# Side-chain replacements in a minibinder for Spo0A

The target is the sporulation initiation factor Spo0A C-terminal domain-containing protein from Neglectibacter timonensis.

Target sequence: MTNSTGTAGGLLDRVAKHRTRIGYGYLETAVELVIRKGVFPAKGLMKLYGEIAEREKKSARTVSRDIARAVEDLWECGDVKLLQKLLDRQMISGTSPGETIFLLANYLSGGKIRLK

Starting minibinder: GPPSEAELKRRYLAEQKALAERAEKATPEELRAIKKEAEAVLERYLKLYEEAGIEDFDFLATIEARVYNKINRLLAQ

In silico complex, binder last:
């Protein structure tokens, strides 16, 4: 078994300061979908957001906005030191929504996410 | 001719930057209004992106998120 040692929800619970903002729920779902698919859709983010939007009865635009707000909050106010340690990265905060989704999904999957 | 994606990004950035600058000297009530203005600017440019067939929303959303979070910080002071 080479699966992740944690869940998206559990990781976000540990690192997000404003965890109850709706965008974190969408971010959690986005990460879970990428893990399930095993592939990050570099040019298909709108399709990913659309899947979430359909489930939540929102527009893909609303999902995109709320995820971006959560991602910005995560890197600005979250436990960035822990994130950098877990992700084995020394990158400066401000990572894009798409890049953040990939990094979290790849970590939680044990490095198994392919880029397409 | 119609504006390129690069021109749309420049115009969008200028509008959001102006809102962020206004927020620095704003009262709490003005901050709440600026937050709504920034959302409206985002919505307008998202429609322009859709009309132009541009599928990647992350740049527009990220810039609005920065203004949104800045305003929330100012309101928390």
């Amino acid at each position: 078994m080479t699966n992740s040692t944690g869940t998206a929800g559990g990781l976000l619970d540990r690192v997000a300061k404003h965890r109850t903002r709706i965008g974190y729920g969408y971010l959690e779902t986005a990460v879970e979908l990428v893990i399930r698919k095993g592939v990050f859709p570099a040019k298909g983010l709108m399709k990913l957001y659309g899947e979430i939007a359909e489930r939540e009865k929102k527009s893909a635009r609303t999902v995109s906005r709320d995820i971006a707000r959560a991602v910005e909050d995560l890197w600005e106010c979250g436990d960035v030191k822990l994130l950098q340690k877990l992700l084995d990265r020394q990158m400066i905060s401000g990572t894009s929504p798409g890049e953040t989704i990939f990094l979290l999904a790849n970590y939680l999957s044990g490095g198994k996410i392919r880029l397409k | 001719g119609p504006p390129s994606e690069a021109e749309l990004k420049r115009r969008y950035l200028a509008e959001q930057k102006a809102l962020a600058e206004r927020a620095e000297k704003a009262t709490p009530e003005e901050l709440r209004a600026i937050k709504k203005e920034a959302e409206a600017v985002l919505e307008r440019y998202l429609k322009l992106y859709e009309e132009a067939g541009i599928e990647d929303f992350d740049f527009l959303a990220t810039i609005e998120a920065r203004v949104y979070n800045k305003i929330n910080r100012l309101l928390a002071q």

All structures and binding outcomes here come from computational prediction, and none has been measured experimentally.

## 1. D58M

D58M, in binder helix 3, leaves predicted binding essentially unchanged, and the starting sequence remains the working design. Asp58 hydrogen-bonds to target Tyr49 and the Gly98 backbone and rests against Pro97. Methionine gives up those bonds but contacts target Leu45, Met46, Tyr49 and Pro97, so hydrophobic packing may compensate.

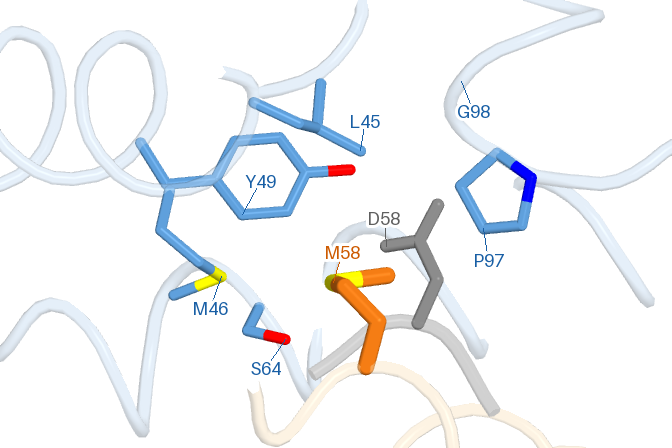
D58M near target Leu45, Met46, Tyr49 and Pro97, with the old side chain gray, the new one orange and target residues blue. Dashes in these pictures mark polar contacts in a single prediction; some don't hold up in repeat predictions, and the text doesn't count them.

## 2. D58Y/T62I/Y68Q

The helix 3 mutant D58Y/T62I/Y68Q is computed to be highly unfavorable and is dropped. It removes Asp58's hydrogen-bonding carboxylate, enlarges Thr62, which grazes target Ala68, Glu72 and Pro97, and takes away the Tyr68 ring beside target Arg69. No reliable complex emerges, and the replacements cannot be judged separately.

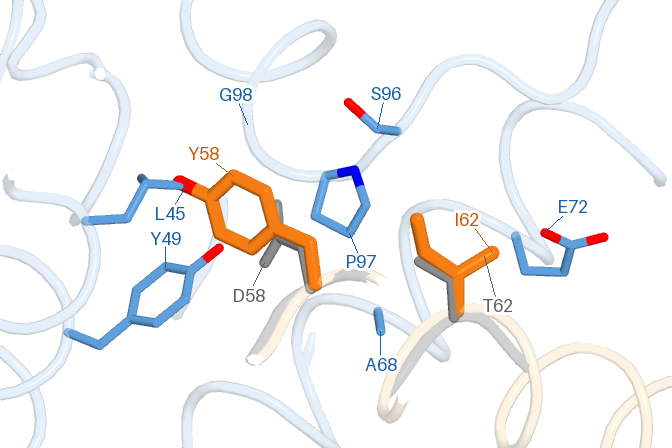
D58Y and T62I, overlaid on the earlier design's pose, near target Tyr49, Ala68, Glu72 and Pro97.

## 3. Y68L

Y68L alone greatly reduces predicted binding, so Tyr68 stays. The mutant has no dependable placement on the target. Tyrosine lies against target Arg69, and an aromatic face can offer a guanidinium group stacking and cation–π attraction, which leucine cannot.

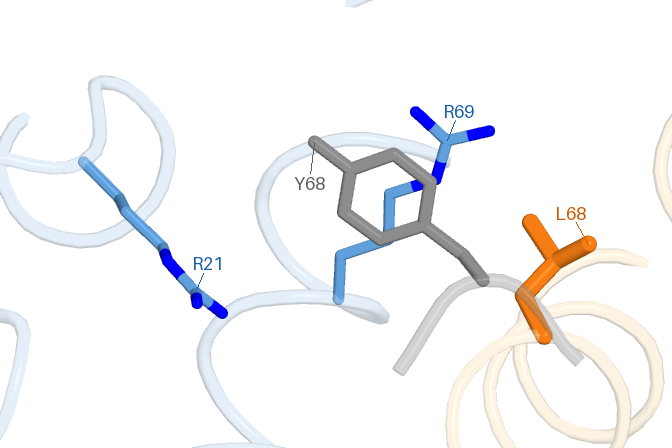
Y68L with target Arg21 and Arg69.

## 4. L46W

L46W, in helix 2, is predicted to be helpful, and the mutant becomes the working design. Both side chains contact target Arg61, which the broader indole may cover better. Elsewhere, binder Asn69 gains a hydrogen bond to the target Arg69 backbone, while Asp58 loses its bond to target Tyr49, so the contacts give no clear explanation.

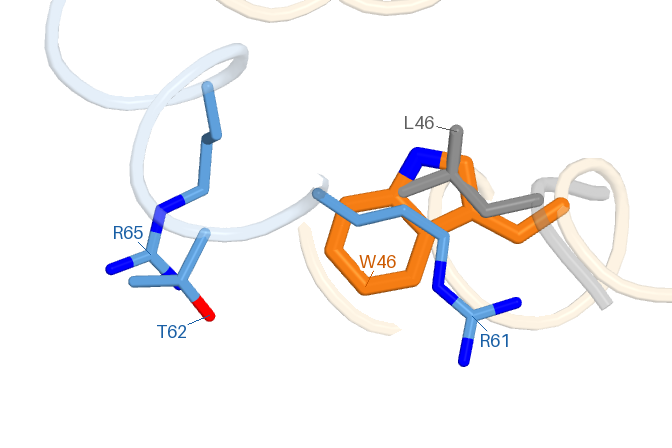
L46W with target Arg61, Thr62 and Arg65.

## 5. Y68F

Y68F is predicted to be harmless but brings no clear gain, and it is not adopted. Phenylalanine lies against target Arg69 just as tyrosine does, suggesting that the ring matters and the hydroxyl is dispensable.

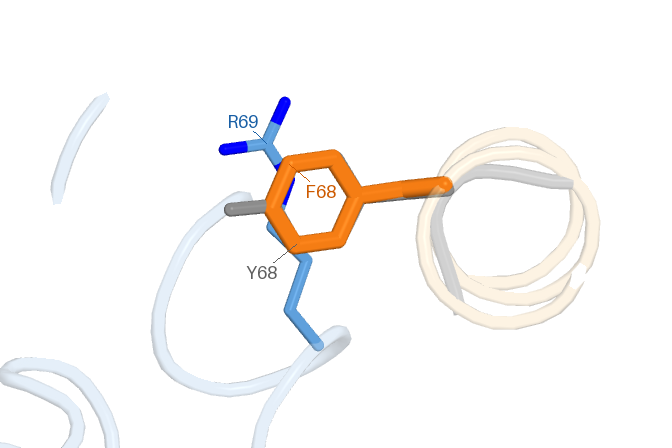
Y68F beside target Arg69.

## 6. L42M/E50Y/E64M

Predicted binding is sharply reduced for L42M/E50Y/E64M, which is set aside. In the working design, Leu42 touches target Arg65, while Glu50 and Glu64 form salt bridges with target Arg61 and Arg69, respectively. The mutant yields no trustworthy pose. Removing two acids from an arginine-rich interface is a plausible cause, although no replacement is tested alone.

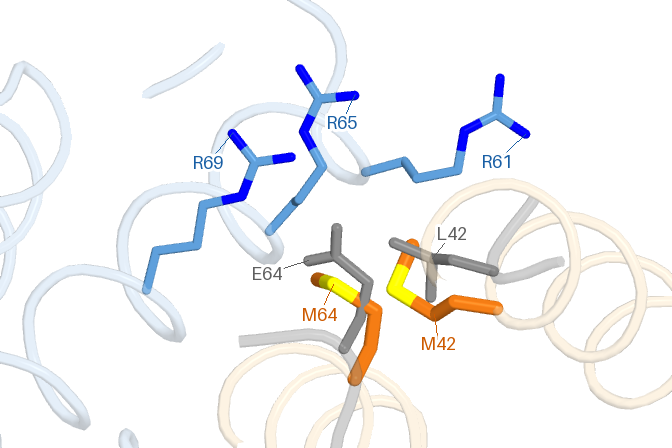
E64M and L42M with target Arg61, Arg65 and Arg69.

## 7. L42F/W46L/Y68L

L42F/W46L/Y68L is computed to be strongly unfavorable and is not kept. Phe42 reaches target Arg61 as well as Arg65, and Leu46 still meets Arg61, but Leu68 only brushes target Arg69. Binder Glu39 and Glu50 lose their salt bridges as Glu43 gains others. Y68L could account for the decline, given mutant 3, but the other replacements may contribute.

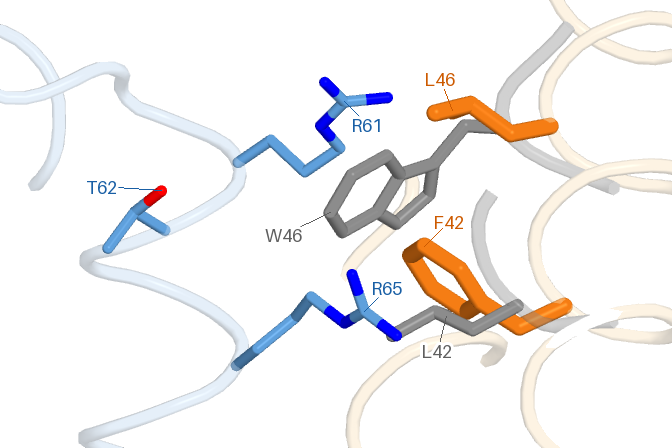
L42F and W46L with target Arg61, Thr62 and Arg65.

## 8. Y68L

Y68L, now made alone in the Trp46 background, is again predicted to be very harmful and is rejected. Leucine scarcely reaches target Arg69, and binder Asn69 loses its hydrogen bond to target Arg21. A new salt bridge from binder Glu64 to target Arg65 apparently cannot make up for the missing ring.

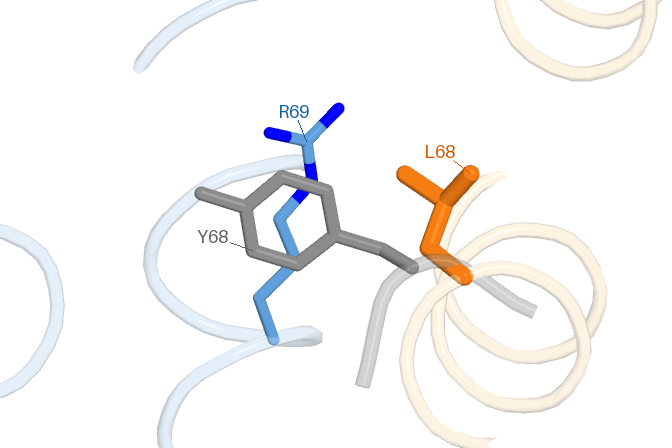
Y68L beside target Arg69.

## 9. Y68I

With Y68I, predicted binding is much reduced, and the working design stands. Isoleucine does contact target Arg69, so aliphatic contact alone seems a poor substitute for an aromatic face. The links from binder Glu39 to target Arg65 and from binder Asn69 to target Arg21 also disappear.

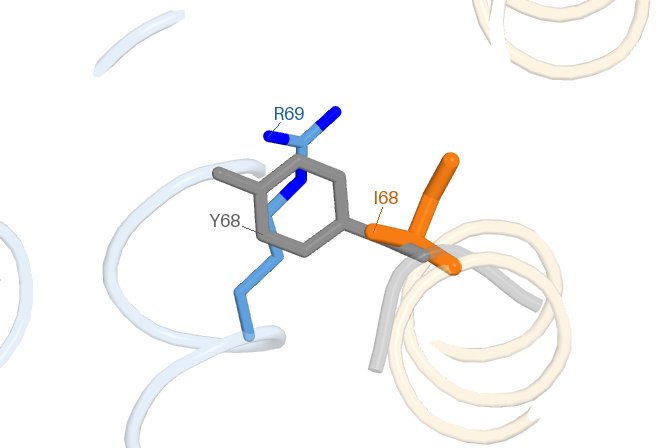
Y68I beside target Arg69.

## 10. Y68L/N69D/N72D

Y68L/N69D/N72D, all in helix 3, leaves predicted binding about unchanged and is not carried forward. Leu68 touches target Arg69, and both new aspartates form salt bridges with that arginine. Asp69 gives up asparagine's hydrogen bonds, including one to target Arg21, and sits near the like charge of target Glu72. Comparison with mutant 8 suggests that the aspartate pair offsets the loss of the ring, though their individual shares are unknown.

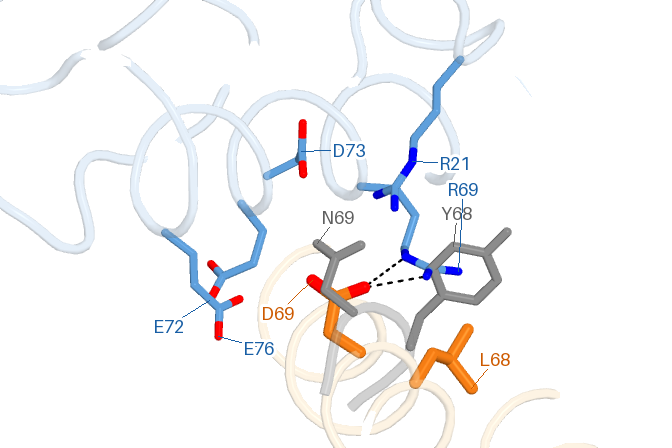
N69D and Y68L with target Arg21, Arg69 and Glu72.

## 11. Y68E

Y68E is computed to be markedly unfavorable and is discarded. Glutamate forms a salt bridge with target Arg69, but binder Glu50 and Phe57 lose their contacts with target Arg61, and binder Asn69 loses target Arg21. A complementary charge at position 68 itself does not appear to replace the ring.

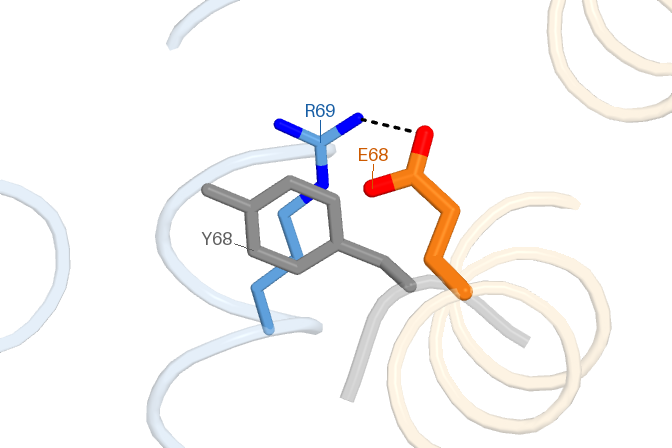
Y68E beside target Arg69.

## 12. A65D

A65D, in helix 3, is predicted to be severely harmful, so alanine is retained. Its methyl group fits against target Ala68 and Arg69, whereas the mutant finds no credible binding position. Aspartate probably adds too much bulk and partly buried charge where the helices meet, close to the acidic target Glu72.

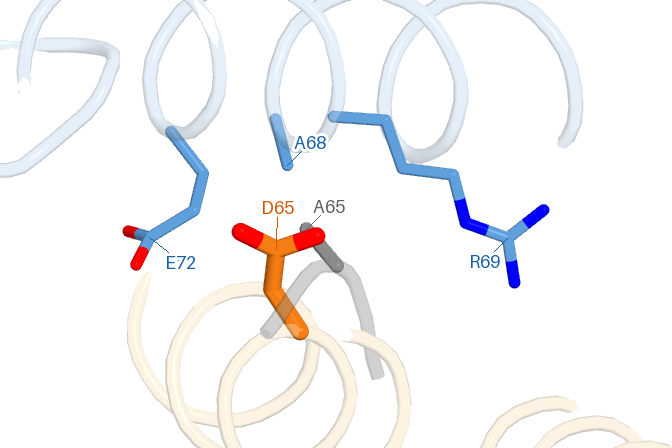
A65D with target Ala68, Arg69 and Glu72.

## 13. Y68K

Predicted binding is drastically reduced by Y68K, which is not adopted. No convincing complex is modelled. Lysine removes the ring and would put a positive charge beside target Arg69, where repulsion is likely.

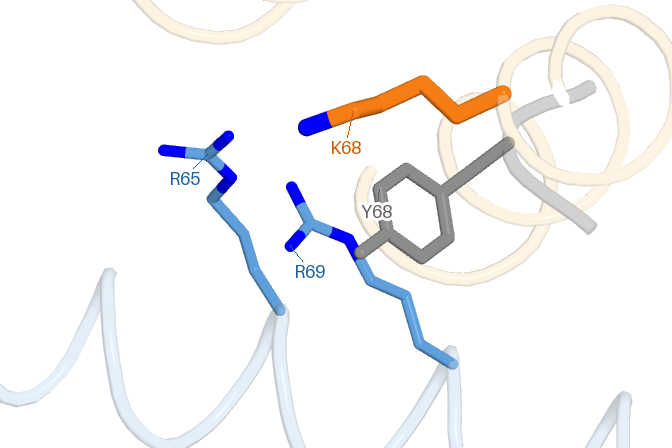
Y68K with target Arg65 and Arg69.

## 14. A61F

A61F, in helix 3, is computed to be very unfavorable and is dropped. Binder Ala61 only skims target Ser64, Arg65 and Ala68. Phenylalanine presses against target Arg61, Ser64 and Arg65, while binder Glu50 and Phe57 lose contact with Arg61. Despite its added contacts, the ring may be too large for this gap.

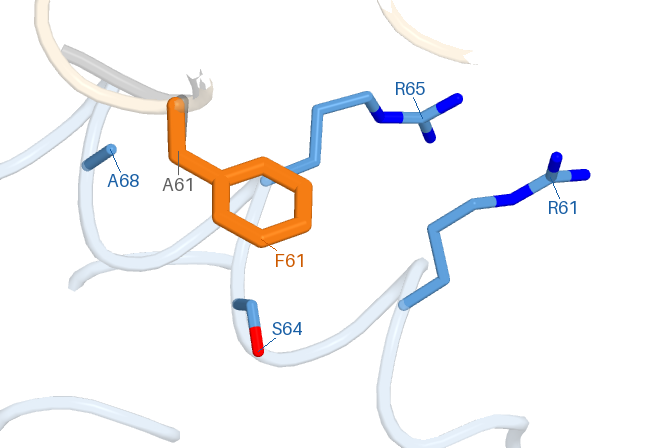
A61F with target Arg61, Ser64, Arg65 and Ala68.

## 15. A61T

A61T improves predicted binding and joins Trp46 in the working design. Threonine settles against target Ser64 and Arg65, and binder Trp46 gains contact with target Met46 and Ser64. Binder Glu50 and Phe57 lose target Arg61 here too, so those losses alone cannot explain mutant 14. A modest increase in size seems to fill the gap without crowding it.

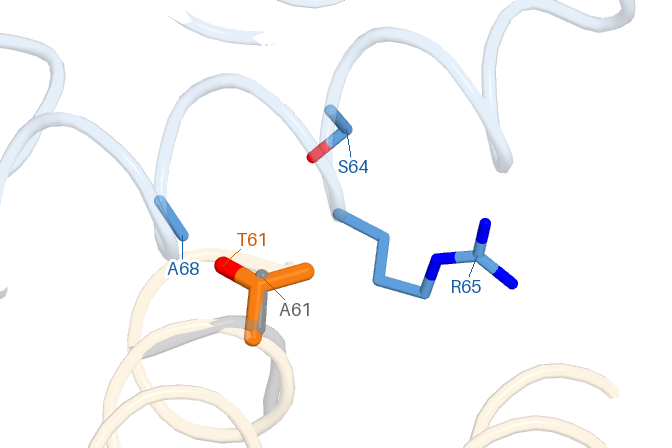
A61T with target Ser64, Arg65 and Ala68.

## 16. Y68G

Y68G is predicted to be harmful, and tyrosine stays. Glycine makes no lasting contact with the target, leaving target Arg69 without its aromatic partner, and may also weaken the helix. The decline is milder than for the single leucine, isoleucine, glutamate and lysine mutants. The contacts do not explain this, and the background now includes Thr61.

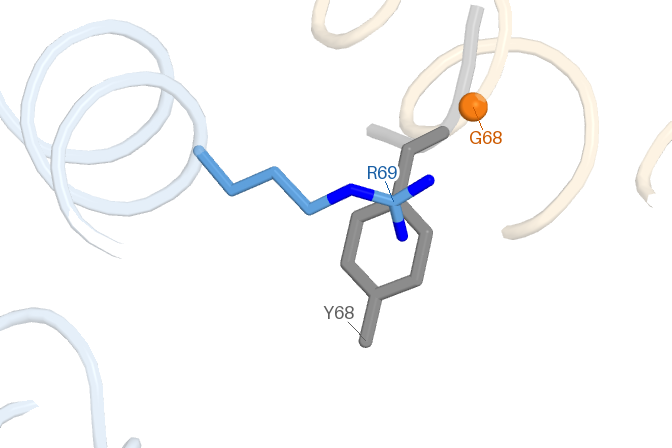
Y68G beside target Arg69.

## 17. Y12H/W46L/N72D

Y12H/W46L/N72D is computed to be favorable and becomes the working design. Position 12, in helix 1, has no persistent target contact before or after. The restored Leu46 keeps target Arg61 but gives up target Met46 and Ser64, and Asp72, like asparagine, only grazes target Arg21. Binder Glu43 gains a salt bridge to target Arg61, while binder Arg66 and Arg73 lose theirs to target Glu72 and Glu76, respectively. Extra negative charge may suit this basic surface, but the contacts do not settle the cause, and no single replacement can be credited.

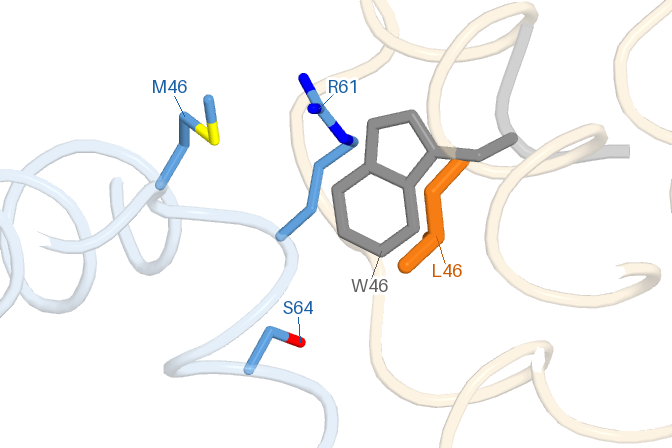
W46L with target Met46, Arg61 and Ser64.

## What the predictions favor

Mutant 17 is the best design overall, carrying Y12H/A61T/N72D relative to the start. Its predicted binding is greatly improved, and its interface is modelled with confidence.

Final sequence: GPPSEAELKRRHLAEQKALAERAEKATPEELRAIKKEAEAVLERYLKLYEEAGIEDFDFLTTIEARVYNKIDRLLAQ

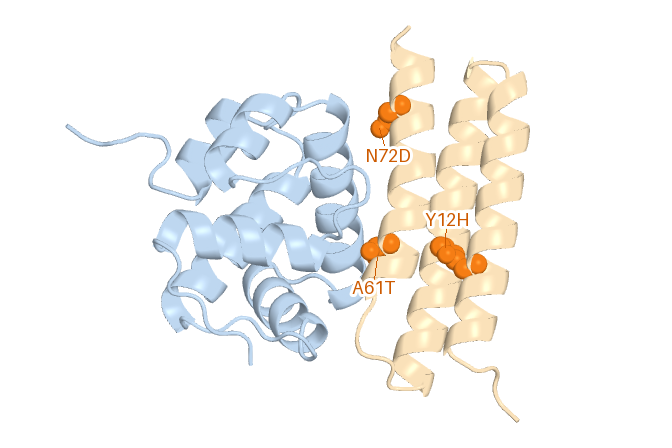
The final complex, with the target pale blue, the binder pale orange and side chains that differ from the start as orange spheres.

The predictions favor a binder whose helices 2 and 3 meet target Arg61, Arg65 and Arg69 with both acids and nonpolar surfaces. Binder Glu43 and Glu50 pair with Arg61, Glu39 with Arg65 and Arg69, and Glu64 with Arg69. Binder Leu42, Leu46 and Phe57 supply the packing, and position 46 also accepts tryptophan. At the edges, binder Asn69 and Arg73 engage target Glu72, while position 58 meets target Tyr49 and Pro97 with either a hydrogen-bonding aspartate or a hydrophobic methionine.

Three binder positions appear especially selective. Position 68 favors tyrosine or phenylalanine against target Arg69, position 61 favors a compact threonine, and position 65 is best left as alanine. The predictions argue against a bulky ring at 61, aspartate at 65 and, less certainly, removing the acids at 50 and 64 together. They also disfavor losing the ring at 68, which is tolerated only when aspartates at both 69 and 72 accompany leucine.